Side-chain changes in a minibinder against a MoaD/ThiS family protein

The target is a MoaD/ThiS family protein from Gammaproteobacteria.

Target sequence: MIPRPVEITVKLFATLRDFLPEDAKFHAFKVEVSADDSPQEVLDRFNVPRAMSHLVLLNGVYLSLTEREKALFRDGDTLSVWPPVAGG

Starting binder sequence: SAAKAAAKVIKKILSKKQRHQLLSLIGNAPSAIANAGYDKKAAKKIAKKLLKKIRKKFKKKSKKDLNRIEKAMKKAFKAISIETALLTIAQYVQ

All structures and binding outcomes here are computed predictions, not experimental observations.

The first step makes two changes in the binder, S31E and Q94M. S31, in helix 2, grazes target F13 and W82, while the terminal Q94 hydrogen-bonds to the backbone of target H54 and rests on target Y62. The variant is predicted to bind better and becomes the incumbent, the design on which further changes are made. E31 forms a salt bridge with target K11 and lies against target F13 and W82, and M94 covers target H54, L55 and Y62. Charge pairing and nonpolar burial may both help, but their shares cannot be separated.

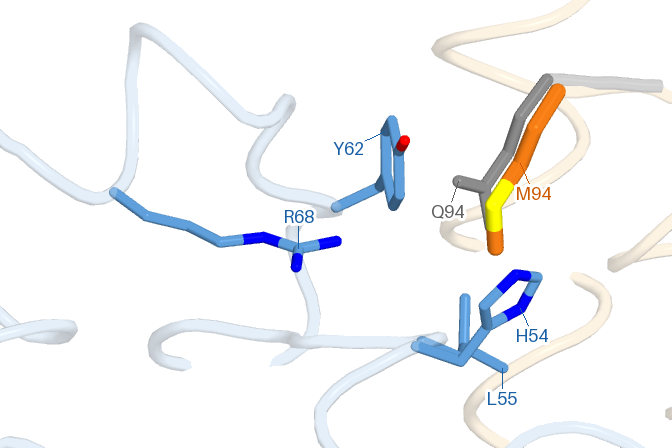
Q94M beside target H54, L55 and Y62, with the old side chain gray, the new one orange and target residues blue. Here and below, any dashes link polar atoms that lie close in one sampled model; the description keeps to bonds found in a majority of the models.

G27M replaces a helix 2 glycine lying just within reach of target L55, L57 and W82. It is likely a large setback in the model, and the incumbent stands. Methionine meets those residues, but binder H20 loses its hydrogen bonds to target Y62 and E67, and binder N28 loses its bond to the backbone of target G60. The added bulk probably props the helix away from the target's strands.

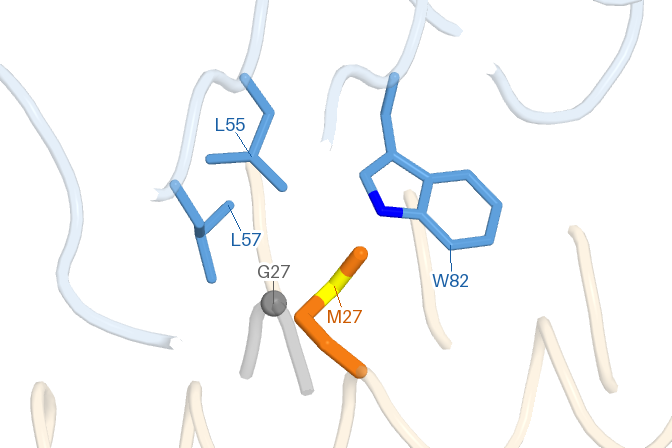
G27M with target L55, L57 and W82.

L23M alters a helix 2 leucine that leans on target Y62. The modelled complex stays about as stable as before, and leucine is kept. Methionine holds the same contact, suggesting that a flexible chain of similar size fits here, although binder M94 slips off target H54 and L55.

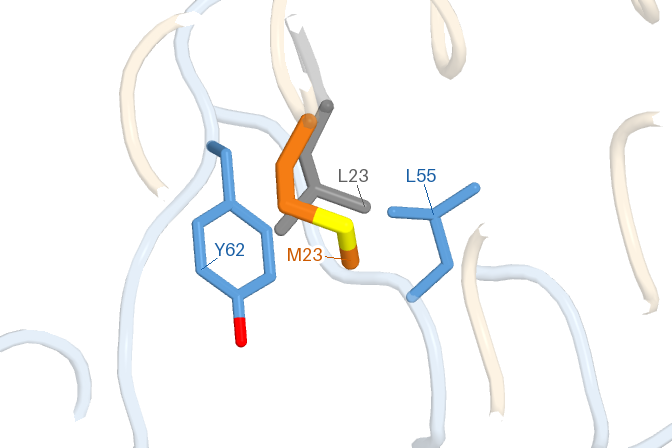
L23M with target L55 and Y62.

M94W enlarges the binder's last residue, which lies across target H54, L55 and Y62. The computed interface is far less stable, so methionine stays. Tryptophan touches target Y62 and S64 instead, and binder N28 loses its hydrogen bond. The rigid ring seems unable to settle where methionine does.

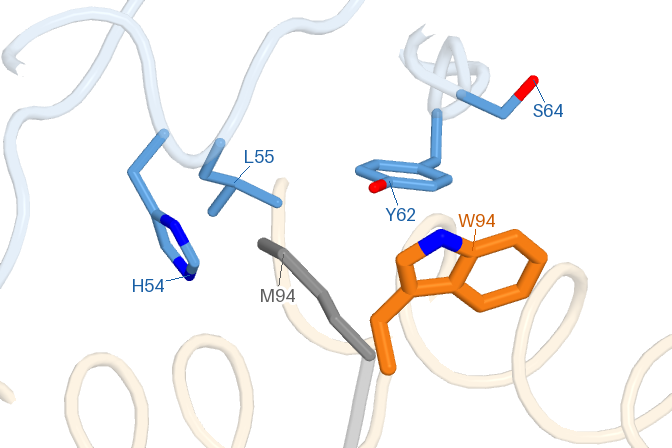
M94W with target H54, L55, Y62 and S64.

The next step pairs L23T with N35F in helix 2, where L23 contacts target Y62 and N35 brushes target F26. Predicted binding is much weaker, and neither change is kept. T23 still reaches target Y62 and F35 settles on target F26, while binder M94 leaves target H54 and L55. That loss is tolerated with L23M, so the contacts do not explain the drop or show which change causes it.

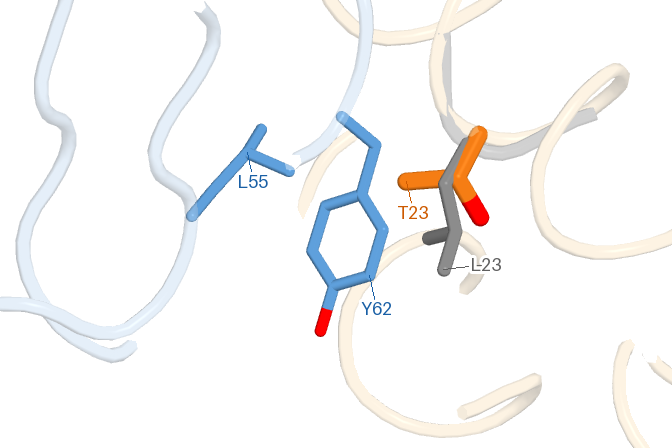
L23T with target L55 and Y62.

L23F puts an aromatic ring in place of the leucine beside target Y62. Its expected effect is to reduce binding, and the incumbent holds. The contact survives, but binder H20 loses its hydrogen bond to that tyrosine's backbone. Phenylalanine may be too broad for a space that accepts leucine or methionine.

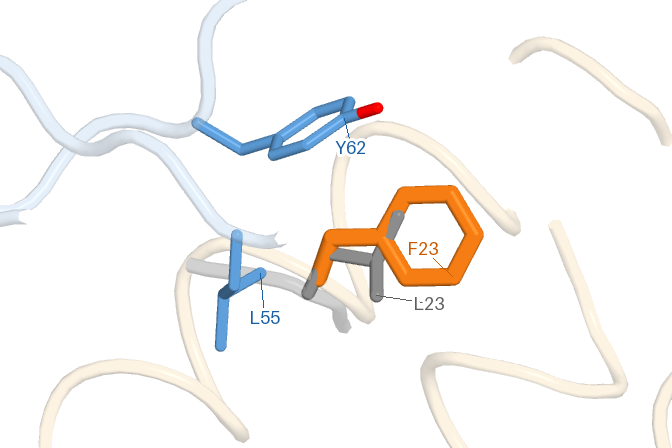
L23F with target L55 and Y62.

A90M lengthens a helix 5 alanine that only skims target L55. The variant is predicted to bind far worse and is dropped. Methionine presses on that leucine, while in helix 2 binder H20 and N28 lose their hydrogen bonds. Such distant losses suggest that the extra volume shifts the whole binder.

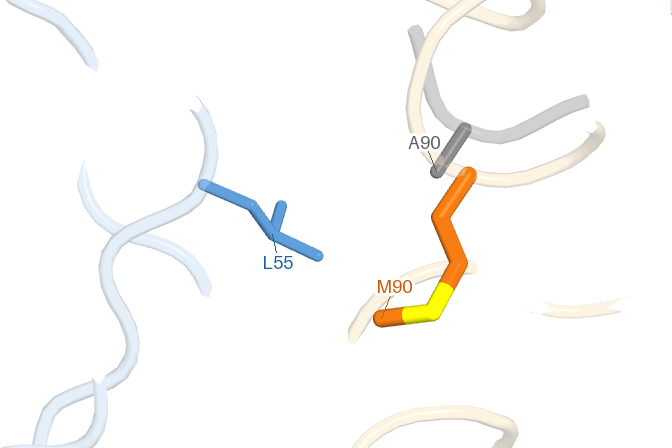
A90M with target L55.

L23F is then combined with N28E. L23 sits against target Y62, and N28, also in helix 2, hydrogen-bonds to the backbone of target G60. The pair is a large predicted setback and is discarded. F23 keeps its contact and binder Y92 gains a bond to the backbone of target G88, but E28 finds no lasting partner and binder H20 loses its hydrogen bonds. Since L23F alone costs less, N28E probably adds harm, perhaps because glutamate cannot donate a hydrogen bond to a backbone carbonyl as asparagine can.

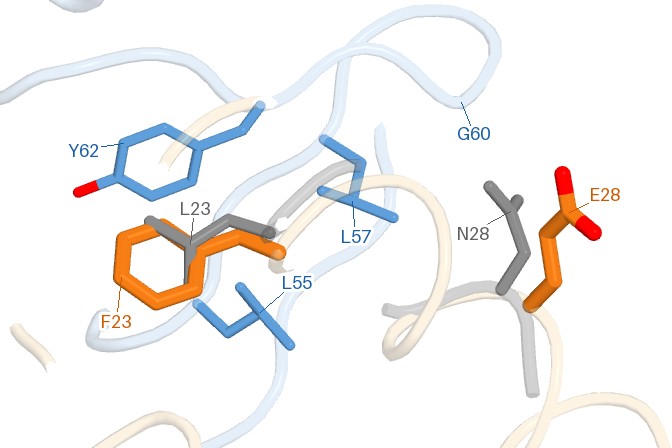
L23F and N28E with target L55, L57, G60 and Y62.

E83M replaces a helix 5 glutamate that has no persistent contact with the target. Owing to this change, the modelled complex strengthens, and the variant becomes the incumbent. M83 lies against target W82, while binder S24 gains contact with target V61 and binder A90 with target L55. A nonpolar chain presumably covers the tryptophan ring better than a carboxylate, which prefers water.

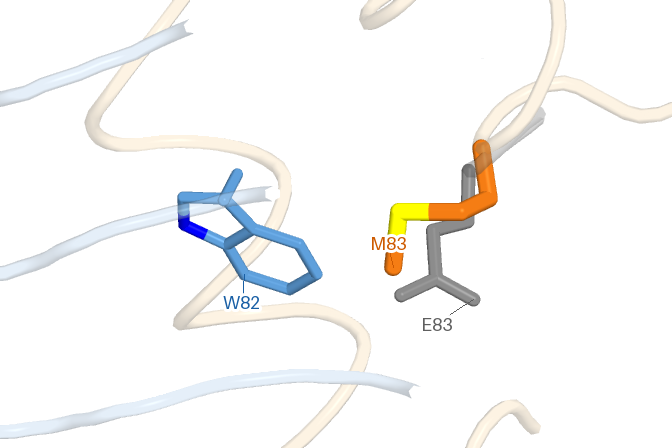
E83M with target W82.

G27A adds a methyl group to the glycine facing target L55, L57 and W82. The interface is predicted to be much less stable, and glycine remains. Alanine touches target L57, but binder H20, S24 and M94 lose their packing against target E67, V61 and Y62, respectively. Taken with G27M, this implies that the helix passes too close to the target to allow a side chain.

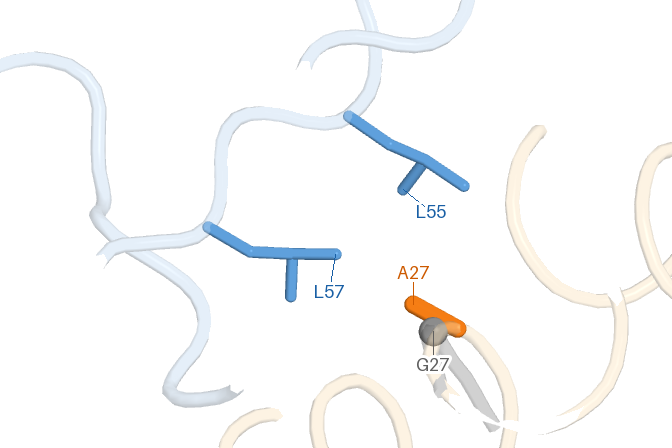
G27A with target L55 and L57.

S24N and M94F come together. In the incumbent, S24 of helix 2 touches target V61 and hydrogen-bonds to the backbone of target Y62, the residue on which binder M94 rests. Computed binding is far weaker, and the pair is rejected. The variant cannot be placed reliably on the target, so no contacts are available to explain the loss.

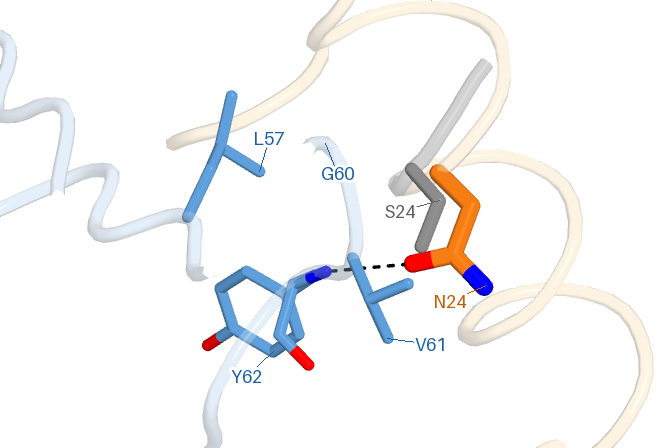
S24N with target L57, G60, V61 and Y62.

L87F and Q91F bring aromatic rings into helix 5. L87 contacts target W82 and V85, while Q91 lies against target H54 and P84 and hydrogen-bonds to the backbone of target V85. What the pair does, in the model, is reduce binding, so the incumbent stays. F87 additionally reaches target L55, but F91 retains only target H54, and binder H20 loses its hydrogen bonds. The added packing may not repay the lost glutamine contacts, though either ring could be responsible.

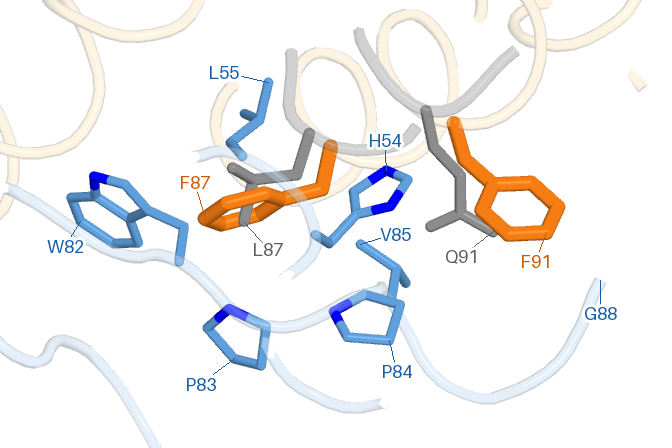
L87F and Q91F with target H54, L55, W82, P84 and V85.

Y92Q changes a helix 5 tyrosine that hydrogen-bonds to the backbone of target G87 and touches target G88. The variant is expected to bind about equally and is not adopted. Glutamine makes only glancing contact with target G88. The target's terminal glycines are probably mobile, so holding them may be worth little.

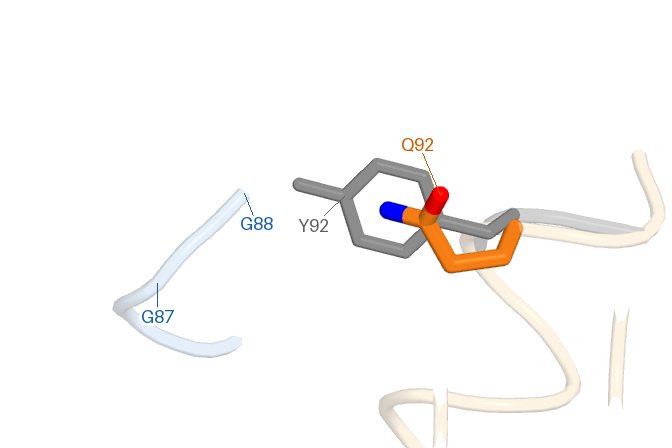
Y92Q with target G87 and G88.

L23R and E31M alter helix 2, where L23 meets target Y62 and E31 pairs with target K11 while touching target F13. The computed result is a severe setback, and the incumbent is retained. No dependable bound structure emerges. Placing a charge in a nonpolar site and removing a salt bridge are both plausible causes, but neither is isolated.

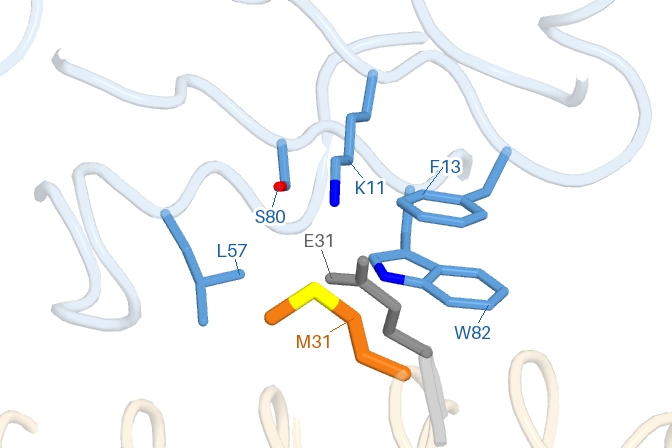
E31M with target K11, F13, S80 and W82.

L87R and Q91N replace the leucine on target W82 and V85 and the glutamine on target H54, P84 and V85. The predicted complex holds together about as before, and the incumbent is unchanged. R87 preserves the leucine's contacts and hydrogen-bonds to the backbone of target P83. The shorter N91 gives up target P84 and V85 but hydrogen-bonds to target H54. Arginine's aliphatic stem apparently stands in for leucine, and gains may offset losses.

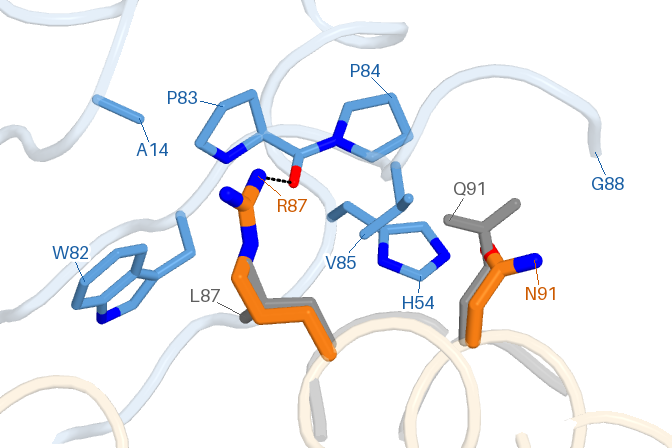
L87R and Q91N with target H54, W82, P83, P84 and V85.

P30L replaces a proline within helix 2 that rests on target W82. The modelled interface is far more stable, and this variant becomes the incumbent. Leucine stays on the tryptophan, binder L23 gains target L55, and binder E31 hydrogen-bonds to target S80. Leucine may cover the ring better, and it restores a backbone NH that could regularize the helix. Binder H20 loses its hydrogen bonds here too, which suggests that they are dispensable.

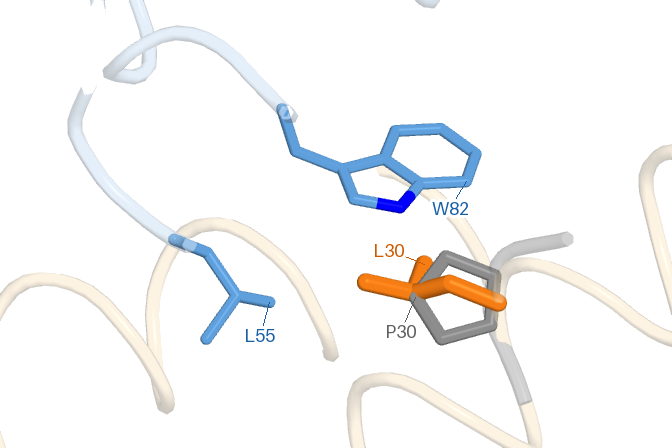
P30L with target L55 and W82.

A90Y places a large ring at the helix 5 alanine that lightly touches target L55. Binding is predicted to be much weaker, and alanine is kept. Tyrosine contacts target H54, L55 and W82 and bonds to the backbone of target P83, but binder L23 loses target L55 and binder M94 loses target H54 and L55. As with A90M, a larger residue seems to gain its own contacts by spoiling the overall fit.

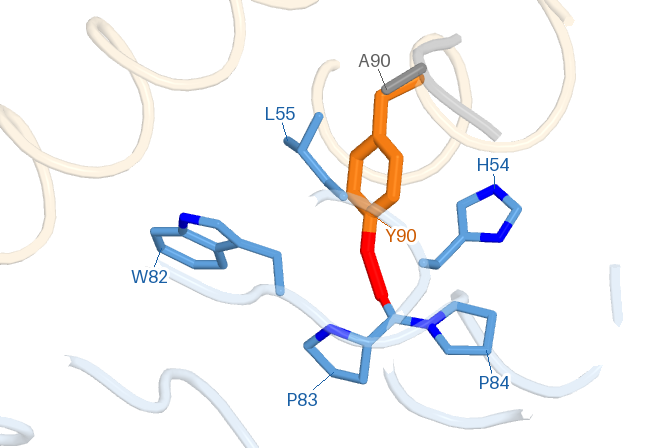
A90Y with target H54, L55, W82 and P83.

The best design carries P30L, S31E, E83M and Q94M and is predicted to bind far better than the starting one.

Final binder sequence: SAAKAAAKVIKKILSKKQRHQLLSLIGNALEAIANAGYDKKAAKKIAKKLLKKIRKKFKKKSKKDLNRIEKAMKKAFKAISIMTALLTIAQYVM

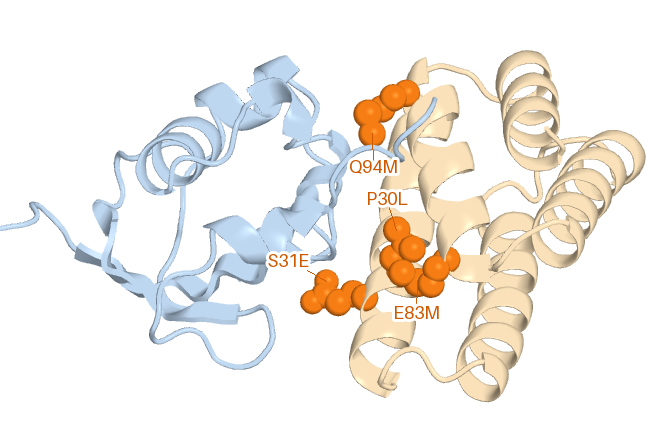
The final complex, with the target pale blue, the binder pale orange and side chains that differ from the start as orange spheres.

The predictions favor a binder that covers the target's exposed nonpolar residues with aliphatic side chains: binder L30, M83 and L87 around target W82, and binder L23 and M94 against target L55 and Y62. Polar contacts border this patch. Binder E31 pairs with target K11, and binder S24, N28 and Q91 hydrogen-bond to the target backbone at Y62, G60 and V85, respectively. The binder has some latitude for methionine at 23, glutamine at 92, or arginine at 87 together with asparagine at 91.

The predictions also favor keeping binder G27 and A90 small, where the helices approach the target's strands. They disfavor proline at binder position 30, glutamate at 83 and probably at 28, phenylalanine at 23 or at 87 and 91 together, and tryptophan at 94. Against this target, a new contact appears useful only when the rest of the binder can stay seated.